# Fitting a nanobody to a phytoene/squalene synthase family protein

How can a binder cover a helical surface where greasy side chains lie among acidic and hydroxyl groups? Burying nonpolar surface is favorable, but every polar group taken out of water needs a new partner. That is the problem posed by this site on a phytoene/squalene synthase family protein from Flavobacteriales. All structures and changes in binding described here come from computation, and none was measured.

The target, possibly one domain of the full protein: MKEIFDIVSYRSSEITTKLYSTSFSLGIKALDRELHKPIYAIYGFVRLADEIVDTFHNFDKETLLSKFKHDTHESIKDKISLNPILNSFQDVVNSYNIDLDLVDTF

The starting nanobody: QVQLQESGGGLVQAGGSLRLSCTASGRTRGIALTGWFRQAPGKEREFVATVLVYLSNTDYADSVKGRFTISRDNAKNTVYLQMNSLKPEDTAVYYCAASRDLGRDEAELYDYWGQGTQVTVSS

Folding the sequences together gives this model.
Amino acid sequence: MKEIFDIVSYRSSEITTKLYSTSFSLGIKALDRELHKPIYAIYGFVRLADEIVDTFHNFDKETLLSKFKHDTHESIKDKISLNPILNSFQDVVNSYNIDLDLVDTF
Amino acid sequence: QVQLQESGGGLVQAGGSLRLSCTASGRTRGIALTGWFRQAPGKEREFVATVLVYLSNTDYADSVKGRFTISRDNAKNTVYLQMNSLKPEDTAVYYCAASRDLGRDEAELYDYWGQGTQVTVSS
């Protein structure tokens, strides 16, 4: 059950990345295939964060961003999130020991 | 939105070493790649080295492999290029570049550029 959710999470991040950037999807092909999943997980997360900052002008961006930052931190600590984008992101952060200085800039 | 500032260029004798630094400021969230390009007089800008910001994987032009090393200090938003065994043909203006996409060796896909720093290697 969790294994299936993790698959859904990674595919959701891949879809998110591909929808927001065609040039990004072309560039990823130049990288080793073993990097594709973690790259999509990272940049699905980044693109979602960018939407809060850059696009959601008719919504309470401050509240949305604050919640997003909190949920991100909680997902890394708990090693799970019900948000599929955060779930695959936390898995990569924890599995690859991504520098938390890079995470905190959101 | 992102400002890049290079430092560390200068004049060096062949066989010598230099370390270039590039510090990013402003909205650096989501930068996927940082790297270095260079341009000699009368030539097109060419790829030197790049590093994936989040995963730290590196790539190099064939002409510099084994001599140059790219690295990052994430706390300082700084990318470095350690240049060893310098040759006169390494003489160029070196540009720091950053991209939100995976442009790697294609300069056209980099969103942000520094002003450049001159490296001159004398015989």

Residues are numbered sequentially along each chain, without an antibody numbering scheme. Every swap is in the nanobody, whose binding loops are CDR1, CDR2 and CDR3.

1. Q: What happens on swapping Leu52 to Val in CDR2?

A: Computed binding goes down sharply, and the starting design stays. Leu52 only grazes target Leu31, Leu35 and Ile39, and the shorter valine no longer reaches Leu35. Contacts elsewhere go too, including the salt bridge from binder Arg27 to target Asp50. Leucine may therefore help seat the binder despite its light touch.

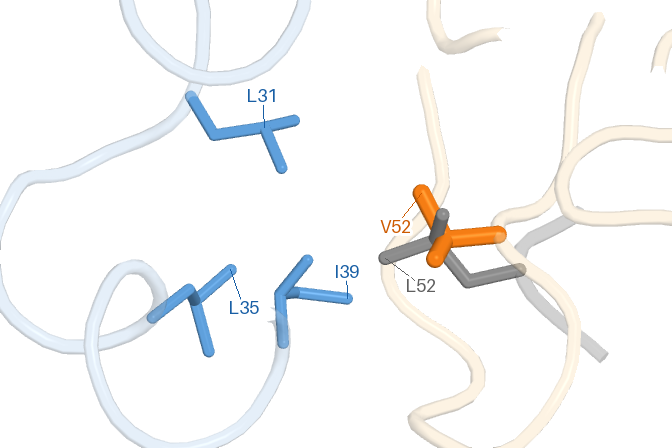
Leu52 to Val beside target Leu31, Leu35 and Ile39, with the old side chain gray, the new one orange and target residues blue. Throughout, dashed lines are the polar contacts of just the one model drawn; the text follows the consensus of the predictions, so the two can differ.

2. Q: How does Arg29 to Phe, in CDR1, fare?

A: The modelled interface improves, making this the best design so far. Arginine forms a salt bridge with target Asp50 and lies against target Val53 and Phe106. Phenylalanine gives up the charge pair and settles among target Phe45, Val46, Ala49, Thr105 and Phe106. This largely nonpolar patch probably rewards a buried ring more than a flexible, charged chain.

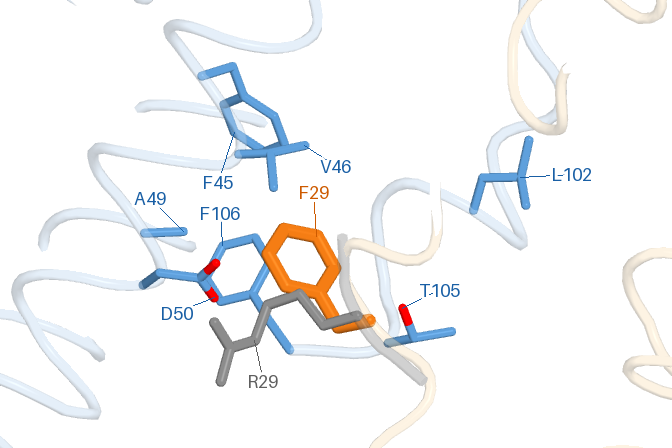
Arg29 to Phe among target Phe45, Val46, Ala49, Asp50, Thr105 and Phe106.

3. Q: What comes of pairing Ala32 to Pro in CDR1 with Asp105 to Asn in CDR3?

A: Computed binding goes up, and both swaps are carried forward. Proline rests against target Phe24, which alanine only brushes, and its ring may also stiffen the loop. Binder position 105 loses a negative charge but has no lasting target contact in either form. Since the swaps arrive together, neither can claim the gain.

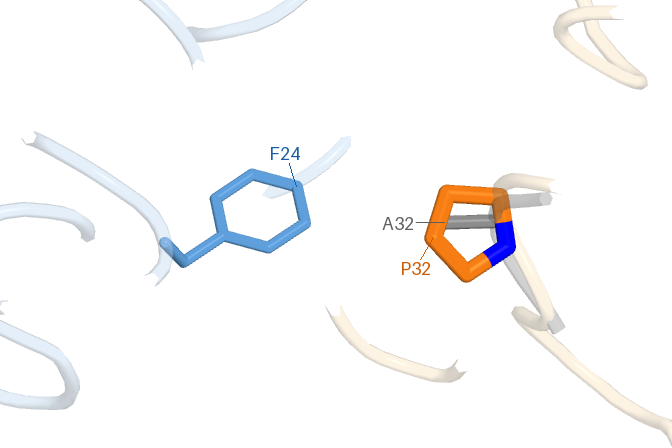
Ala32 to Pro next to target Phe24.

4. Q: What is the effect of Ser56 to Gly in CDR2 with Arg104 to Thr in CDR3?

A: Computed binding is about level, so neither is adopted. Position 56 makes no stable contact before or after, and threonine loses arginine's faint touch on target Leu31. Binder Leu102 trades target Ile28 for Ile39, while binder Asp101 loses its hydrogen bond to the backbone of target Phe24. These shifts may roughly cancel.

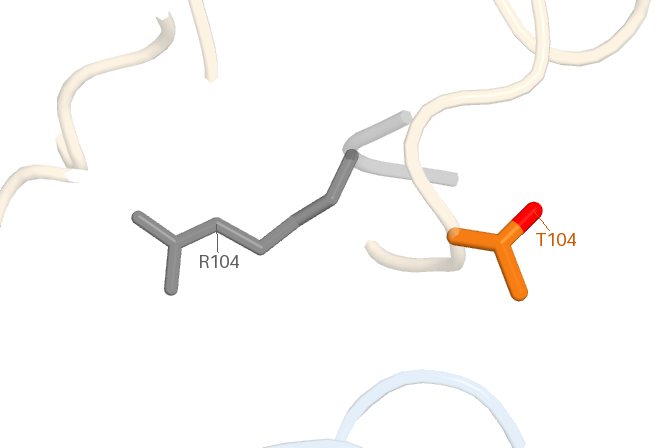
Arg104 to Thr, with the old binder laid onto the new pose and no target residue close enough to draw.

5. Q: Suppose Ser56 to Gly comes instead with Val53 to Ile, also in CDR2. What follows?

A: The modelled interface is essentially unchanged, and the best design so far stands. Isoleucine leans on target Leu102 just as valine does, so its extra carbon appears to find nothing new. Position 56 again has no regular partner.

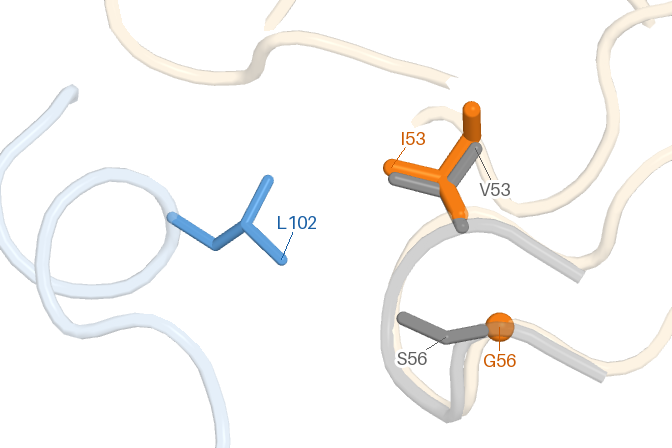
Val53 to Ile and Ser56 to Gly, shown with target Leu102.

6. Q: How do Val53 to Ile and Arg104 to Thr behave together?

A: Computed binding goes down, and the pair is set aside. Isoleucine keeps the contact with target Leu102, while threonine drops the marginal one with target Leu31. Each swap is tolerated alongside Gly56, and the contacts do not explain why this combination costs more.

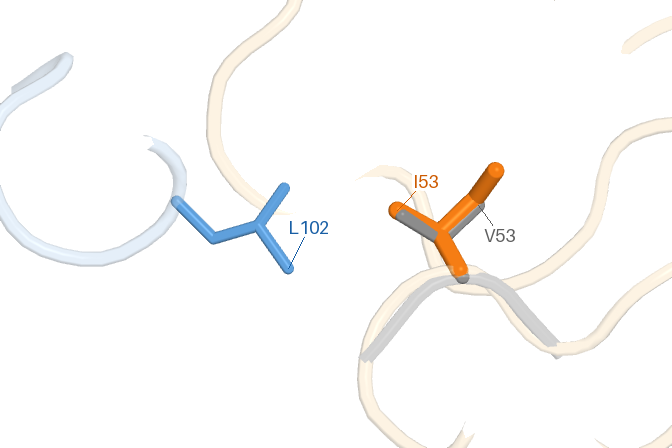
Val53 to Ile beside target Leu102.

7. Q: What does Ser56 to Gly do by itself?

A: Computed binding holds about steady, and serine is retained. Neither residue engages the target consistently, so losing the hydroxyl and freeing the backbone seem to matter little here.

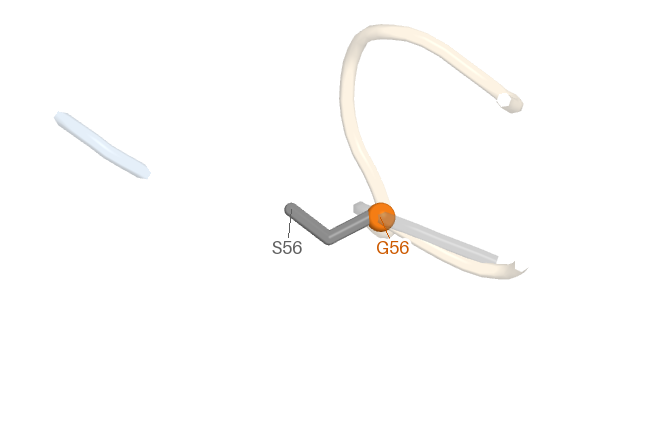
Ser56 to Gly, with no target residue near enough to show.

8. Q: Where does Tyr54 to Asn, in CDR2, lead?

A: The modelled interface deteriorates greatly, so tyrosine stays. Asparagine still meets target Ile42 and Leu102 and adds a hydrogen bond to target Tyr43. However, binder Phe29 shifts from target Phe45 and Thr105 toward Asp50 and Leu102, and binder Val53 loses target Leu102. The large ring probably supports the surrounding fit, which even a new salt bridge between binder Arg72 and target Asp101 does not make up for.

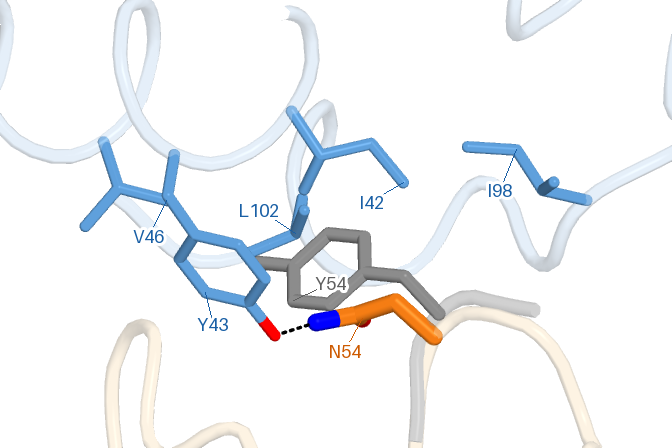
Tyr54 to Asn among target Ile42, Tyr43, Val46, Ile98 and Leu102.

9. Q: What results from Leu52 to Thr in CDR2 plus Arg104 to Ser in CDR3?

A: Computed binding goes far down, and the candidate is dropped. Beforehand, Leu52 rests on target Leu31 and Arg104 skims it. Afterward, the binder cannot be placed reliably, so its contacts are unknown. Threonine is short and branched like the valine of candidate 1, which makes position 52 a suspect, though the swaps are not separated here.

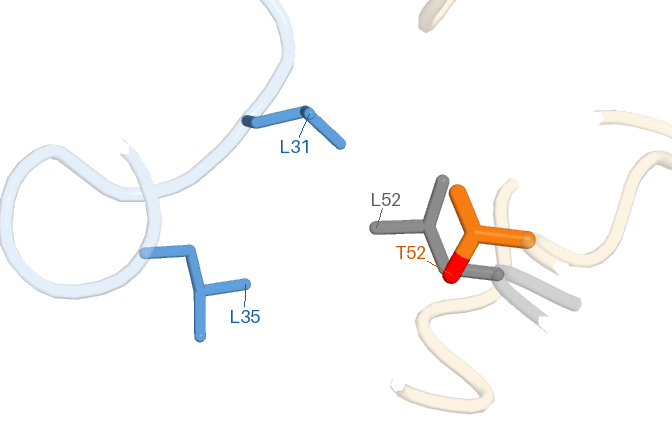
Leu52 to Thr near target Leu31 and Leu35.

10. Q: How does CDR2 respond to Leu55 to Phe with Asn57 to Leu?

A: The modelled interface deteriorates, and neither swap is kept. Leu55 nestles among target Pro38, Ile39, Ile42 and Tyr96, and phenylalanine extends that reach to Val92 and Ile98. Yet Leu57 sits more loosely against target Leu35 than asparagine does, and binder Leu52 loses its packing on target Leu31. Gains in one part of the loop may come at its neighbors' expense.

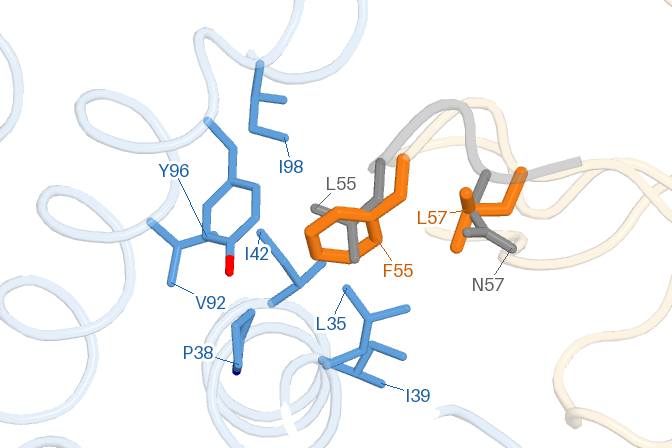
Leu55 to Phe and Asn57 to Leu, with target Leu35, Pro38, Ile39, Ile42, Val92, Tyr96 and Ile98.

11. Q: What about Arg104 to Trp in CDR3?

A: Computed binding goes down, leaving arginine in place. Where arginine hardly reaches target Leu31, tryptophan covers target Ala30 and Leu31 and hydrogen-bonds to the backbone of target Gly27. Meanwhile, binder Asn57 comes away from target Leu35. Accommodating the bulky ring may disturb the fit of CDR2.

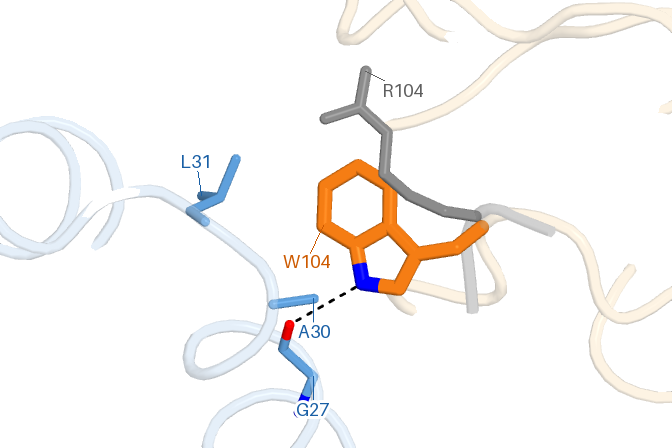
Arg104 to Trp beside target Gly27, Ala30 and Leu31.

12. Q: What happens when Arg27 to Leu in CDR1 accompanies Leu55 to Gln in CDR2?

A: Computed binding goes down steeply, and both are discarded. Arg27 normally pairs with target Asp54, and Leu55 occupies the nonpolar patch around target Ile39 and Tyr96. The candidate has no trustworthy bound arrangement. Removing the charge, putting an amide on greasy surface, or both could be responsible.

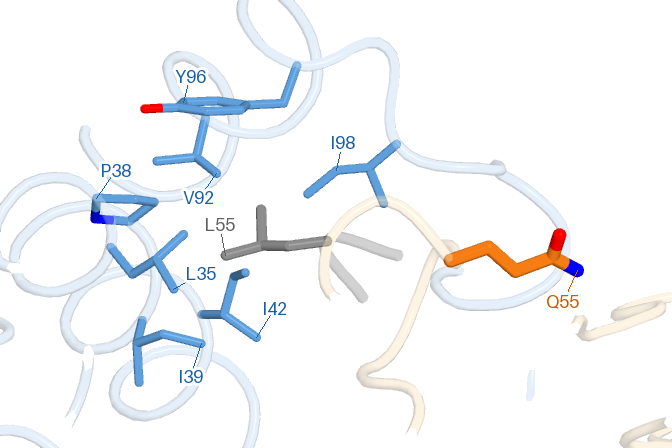
Leu55 to Gln, with the variant laid onto the earlier design's pose near target Pro38, Ile39, Ile42 and Tyr96.

13. Q: How does the design take Leu102 to Lys in its CDR3?

A: The modelled interface deteriorates badly, so leucine remains. Leucine fits against target Phe24, Gly27 and Ile28, whereas lysine keeps only Phe24. That target residue also loses its contact with binder Pro32 and its backbone hydrogen bond to binder Asp101. A charge is costly to bury, and this nonpolar spot seems to offer no compensation.

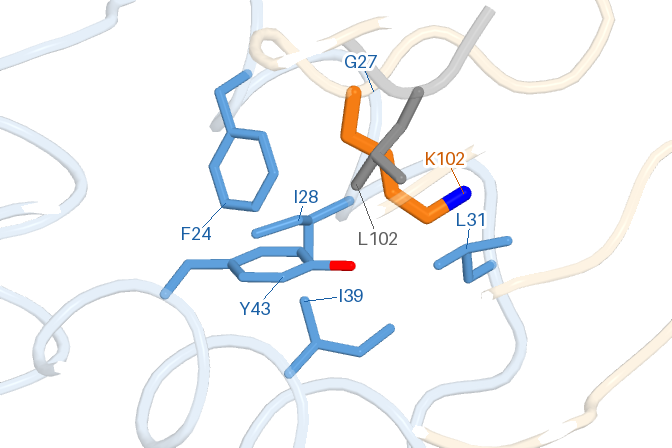
Binder Leu102 to Lys among target Phe24, Gly27, Ile28, Leu31, Ile39 and Tyr43.

14. Q: What does Leu55 to Phe do alone?

A: Computed binding goes down, and leucine is kept. As in candidate 10, the ring adds target Val92 and Ile98 to leucine's partners, but here binder Asn57 loses target Leu35. This swap is thus enough to do harm, perhaps because its bulk displaces the neighboring part of the loop. Touching more residues need not mean fitting better.

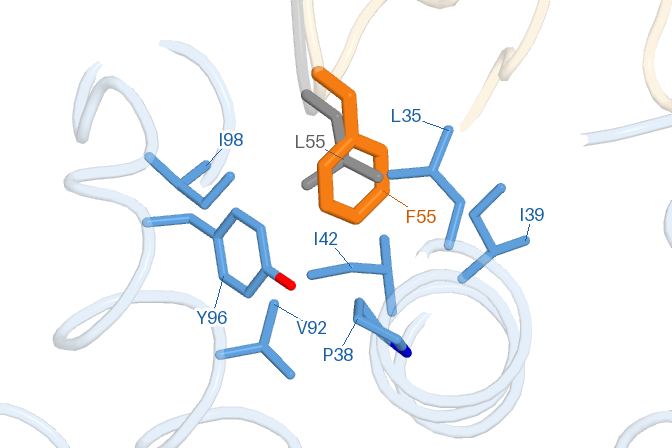
Leu55 to Phe with target Leu35, Pro38, Ile39, Ile42, Val92, Tyr96 and Ile98.

15. Q: What follows from Thr34 to Met in CDR1 with Tyr110 to Phe in CDR3?

A: The modelled interface improves, and both swaps join the best design so far. Neither position holds a target contact before or after, although binder Leu102 moves from target Ile28 to Ile39. That shift also occurs in candidate 4 without benefit, so the contacts leave the gain unexplained. One or both swaps might alter packing within the nanobody.

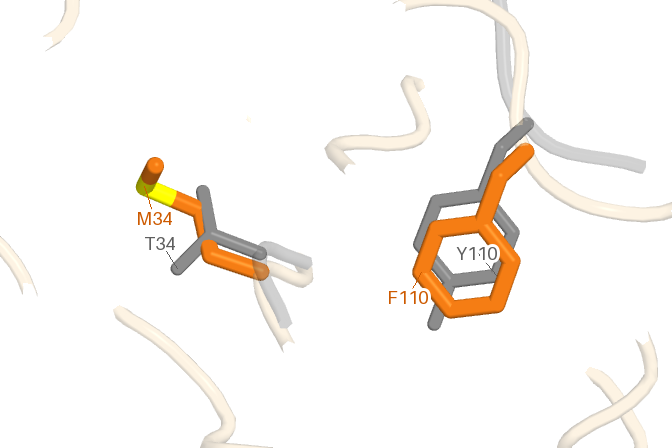
Thr34 to Met and Tyr110 to Phe, with no target residue within drawing distance.

16. Q: How do Leu52 to Phe and Asn57 to Arg, both in CDR2, turn out?

A: Computed binding goes down by a wide margin, and the pair is rejected. Position 52 leaves target Leu31 for Ile39 and Ile42, while position 57 stays on target Leu35. New contacts appear, including a salt bridge from binder Arg100 to target Asp50, but binder Phe29, Pro32 and Leu55 lose target Val46, Phe24 and Pro38, respectively. The larger pair appears to reseat the binder less favorably.

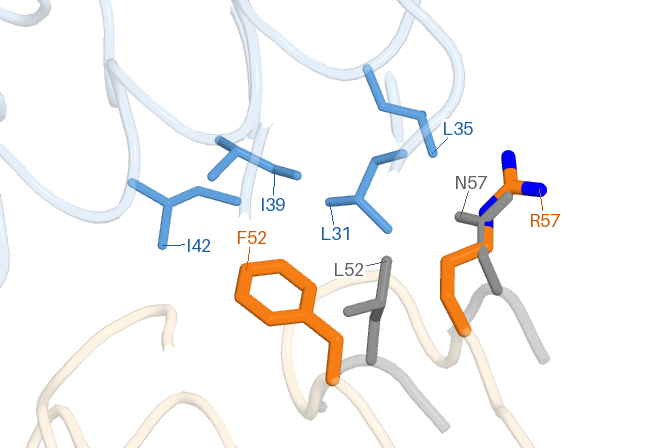
Leu52 to Phe and Asn57 to Arg near target Leu31, Leu35, Ile39 and Ile42.

17. Q: What is the result of Ile31 to Arg in CDR1?

A: The modelled interface deteriorates severely, so isoleucine stays. Isoleucine lightly touches target Tyr43, while arginine grazes target Asp50 without forming a salt bridge. Binder Pro32 and Asp101 lose their holds on target Phe24. Binder Arg100 gains a backbone hydrogen bond to target Tyr43 but comes close to target Arg47, so charge repulsion may add to the cost.

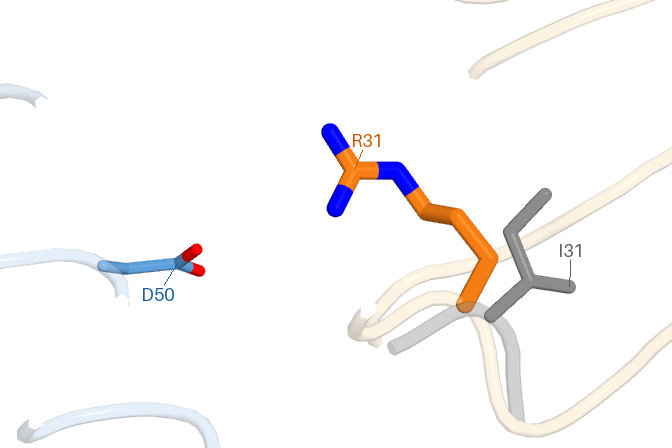
Ile31 to Arg beside target Asp50.

18. Q: What does adding a hydroxyl, through Phe29 to Tyr in CDR1, bring?

A: Computed binding goes down, and phenylalanine is retained. Tyrosine keeps target Val46, Thr105 and Phe106 and hydrogen-bonds to the backbone of target Val103, but loses target Phe45 and Ala49. Satisfying the hydroxyl may pull the ring out of position. Together with candidate 2, this suggests a preference for a wholly nonpolar side chain.

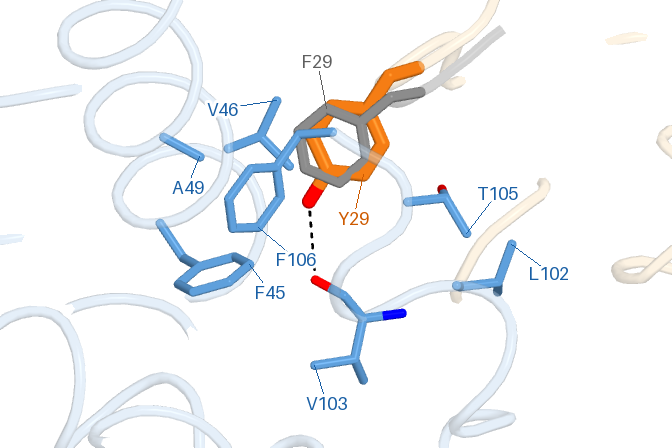
Phe29 to Tyr among target Phe45, Val46, Ala49, Val103, Thr105 and Phe106.

19. Q: What comes of Tyr54 to Arg in CDR2 with Leu102 to Trp in CDR3?

A: Computed binding goes down heavily, and neither is adopted. Tyr54 lies against target Ile42, Tyr43 and Leu102, hydrogen-bonding to that leucine's backbone, while binder Leu102 meets target Phe24, Gly27 and Ile39. No dependable placement emerges for the candidate. Charge at one nonpolar site and excess bulk at the other are both plausible causes.

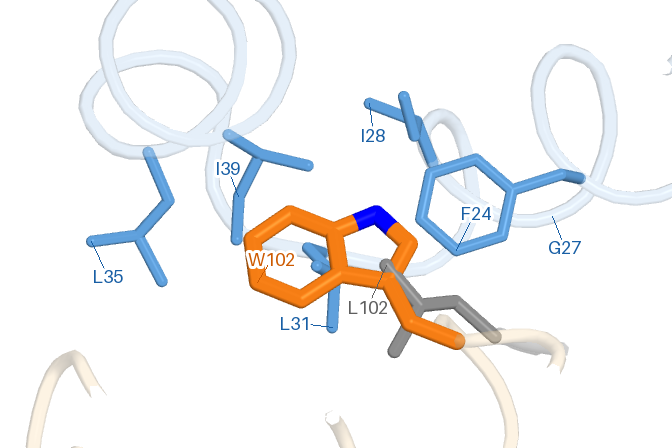
Binder Leu102 to Trp, with the variant laid onto the earlier design's pose near target Phe24, Gly27, Ile28 and Ile39.

The best design overall is candidate 15, which carries Arg29 to Phe, Ala32 to Pro, Thr34 to Met, Asp105 to Asn and Tyr110 to Phe. Its predicted binding is far better than that of the starting design, and its interface is modelled with confidence.

Its sequence: QVQLQESGGGLVQAGGSLRLSCTASGRTFGIPLMGWFRQAPGKEREFVATVLVYLSNTDYADSVKGRFTISRDNAKNTVYLQMNSLKPEDTAVYYCAASRDLGRNEAELFDYWGQGTQVTVSS

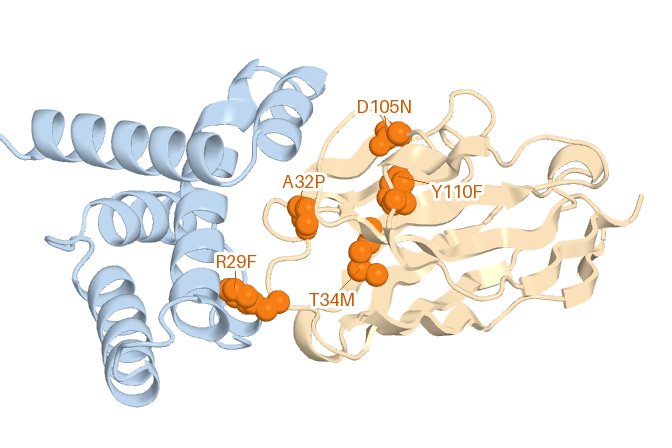
The whole final complex, with the target pale blue, the binder pale orange and side chains that differ from the start as orange spheres.

What does this target want from a binder? The predictions favor closely fitted nonpolar side chains across all three loops. Binder Phe29 covers the patch around target Phe45 and Phe106 better than arginine or tyrosine. In CDR2, Tyr54 supplies a ring against target Ile42, Tyr43 and Leu102, while leucine is the best residue tried at positions 52 and 55. Binder Pro32 and Leu102 share target Phe24.

Polar contacts complete the modelled interface: binder Arg27 pairs with target Asp50 and Asp54, framework Asn74 hydrogen-bonds to target Asp99, and binder Asp101 to target Ser23 and the Phe24 backbone. None of these binder residues is tested alone, and Pro32 with Asn105, like Met34 with Phe110, is supported only as a pair.

The predictions argue against lysine at binder position 102, arginine at 31, smaller side chains at 52 or 54, and large rings at 55 or 104. Above all, they favor preserving the existing nonpolar fit over adding a hydrogen bond, salt bridge or extra bulk that disturbs it.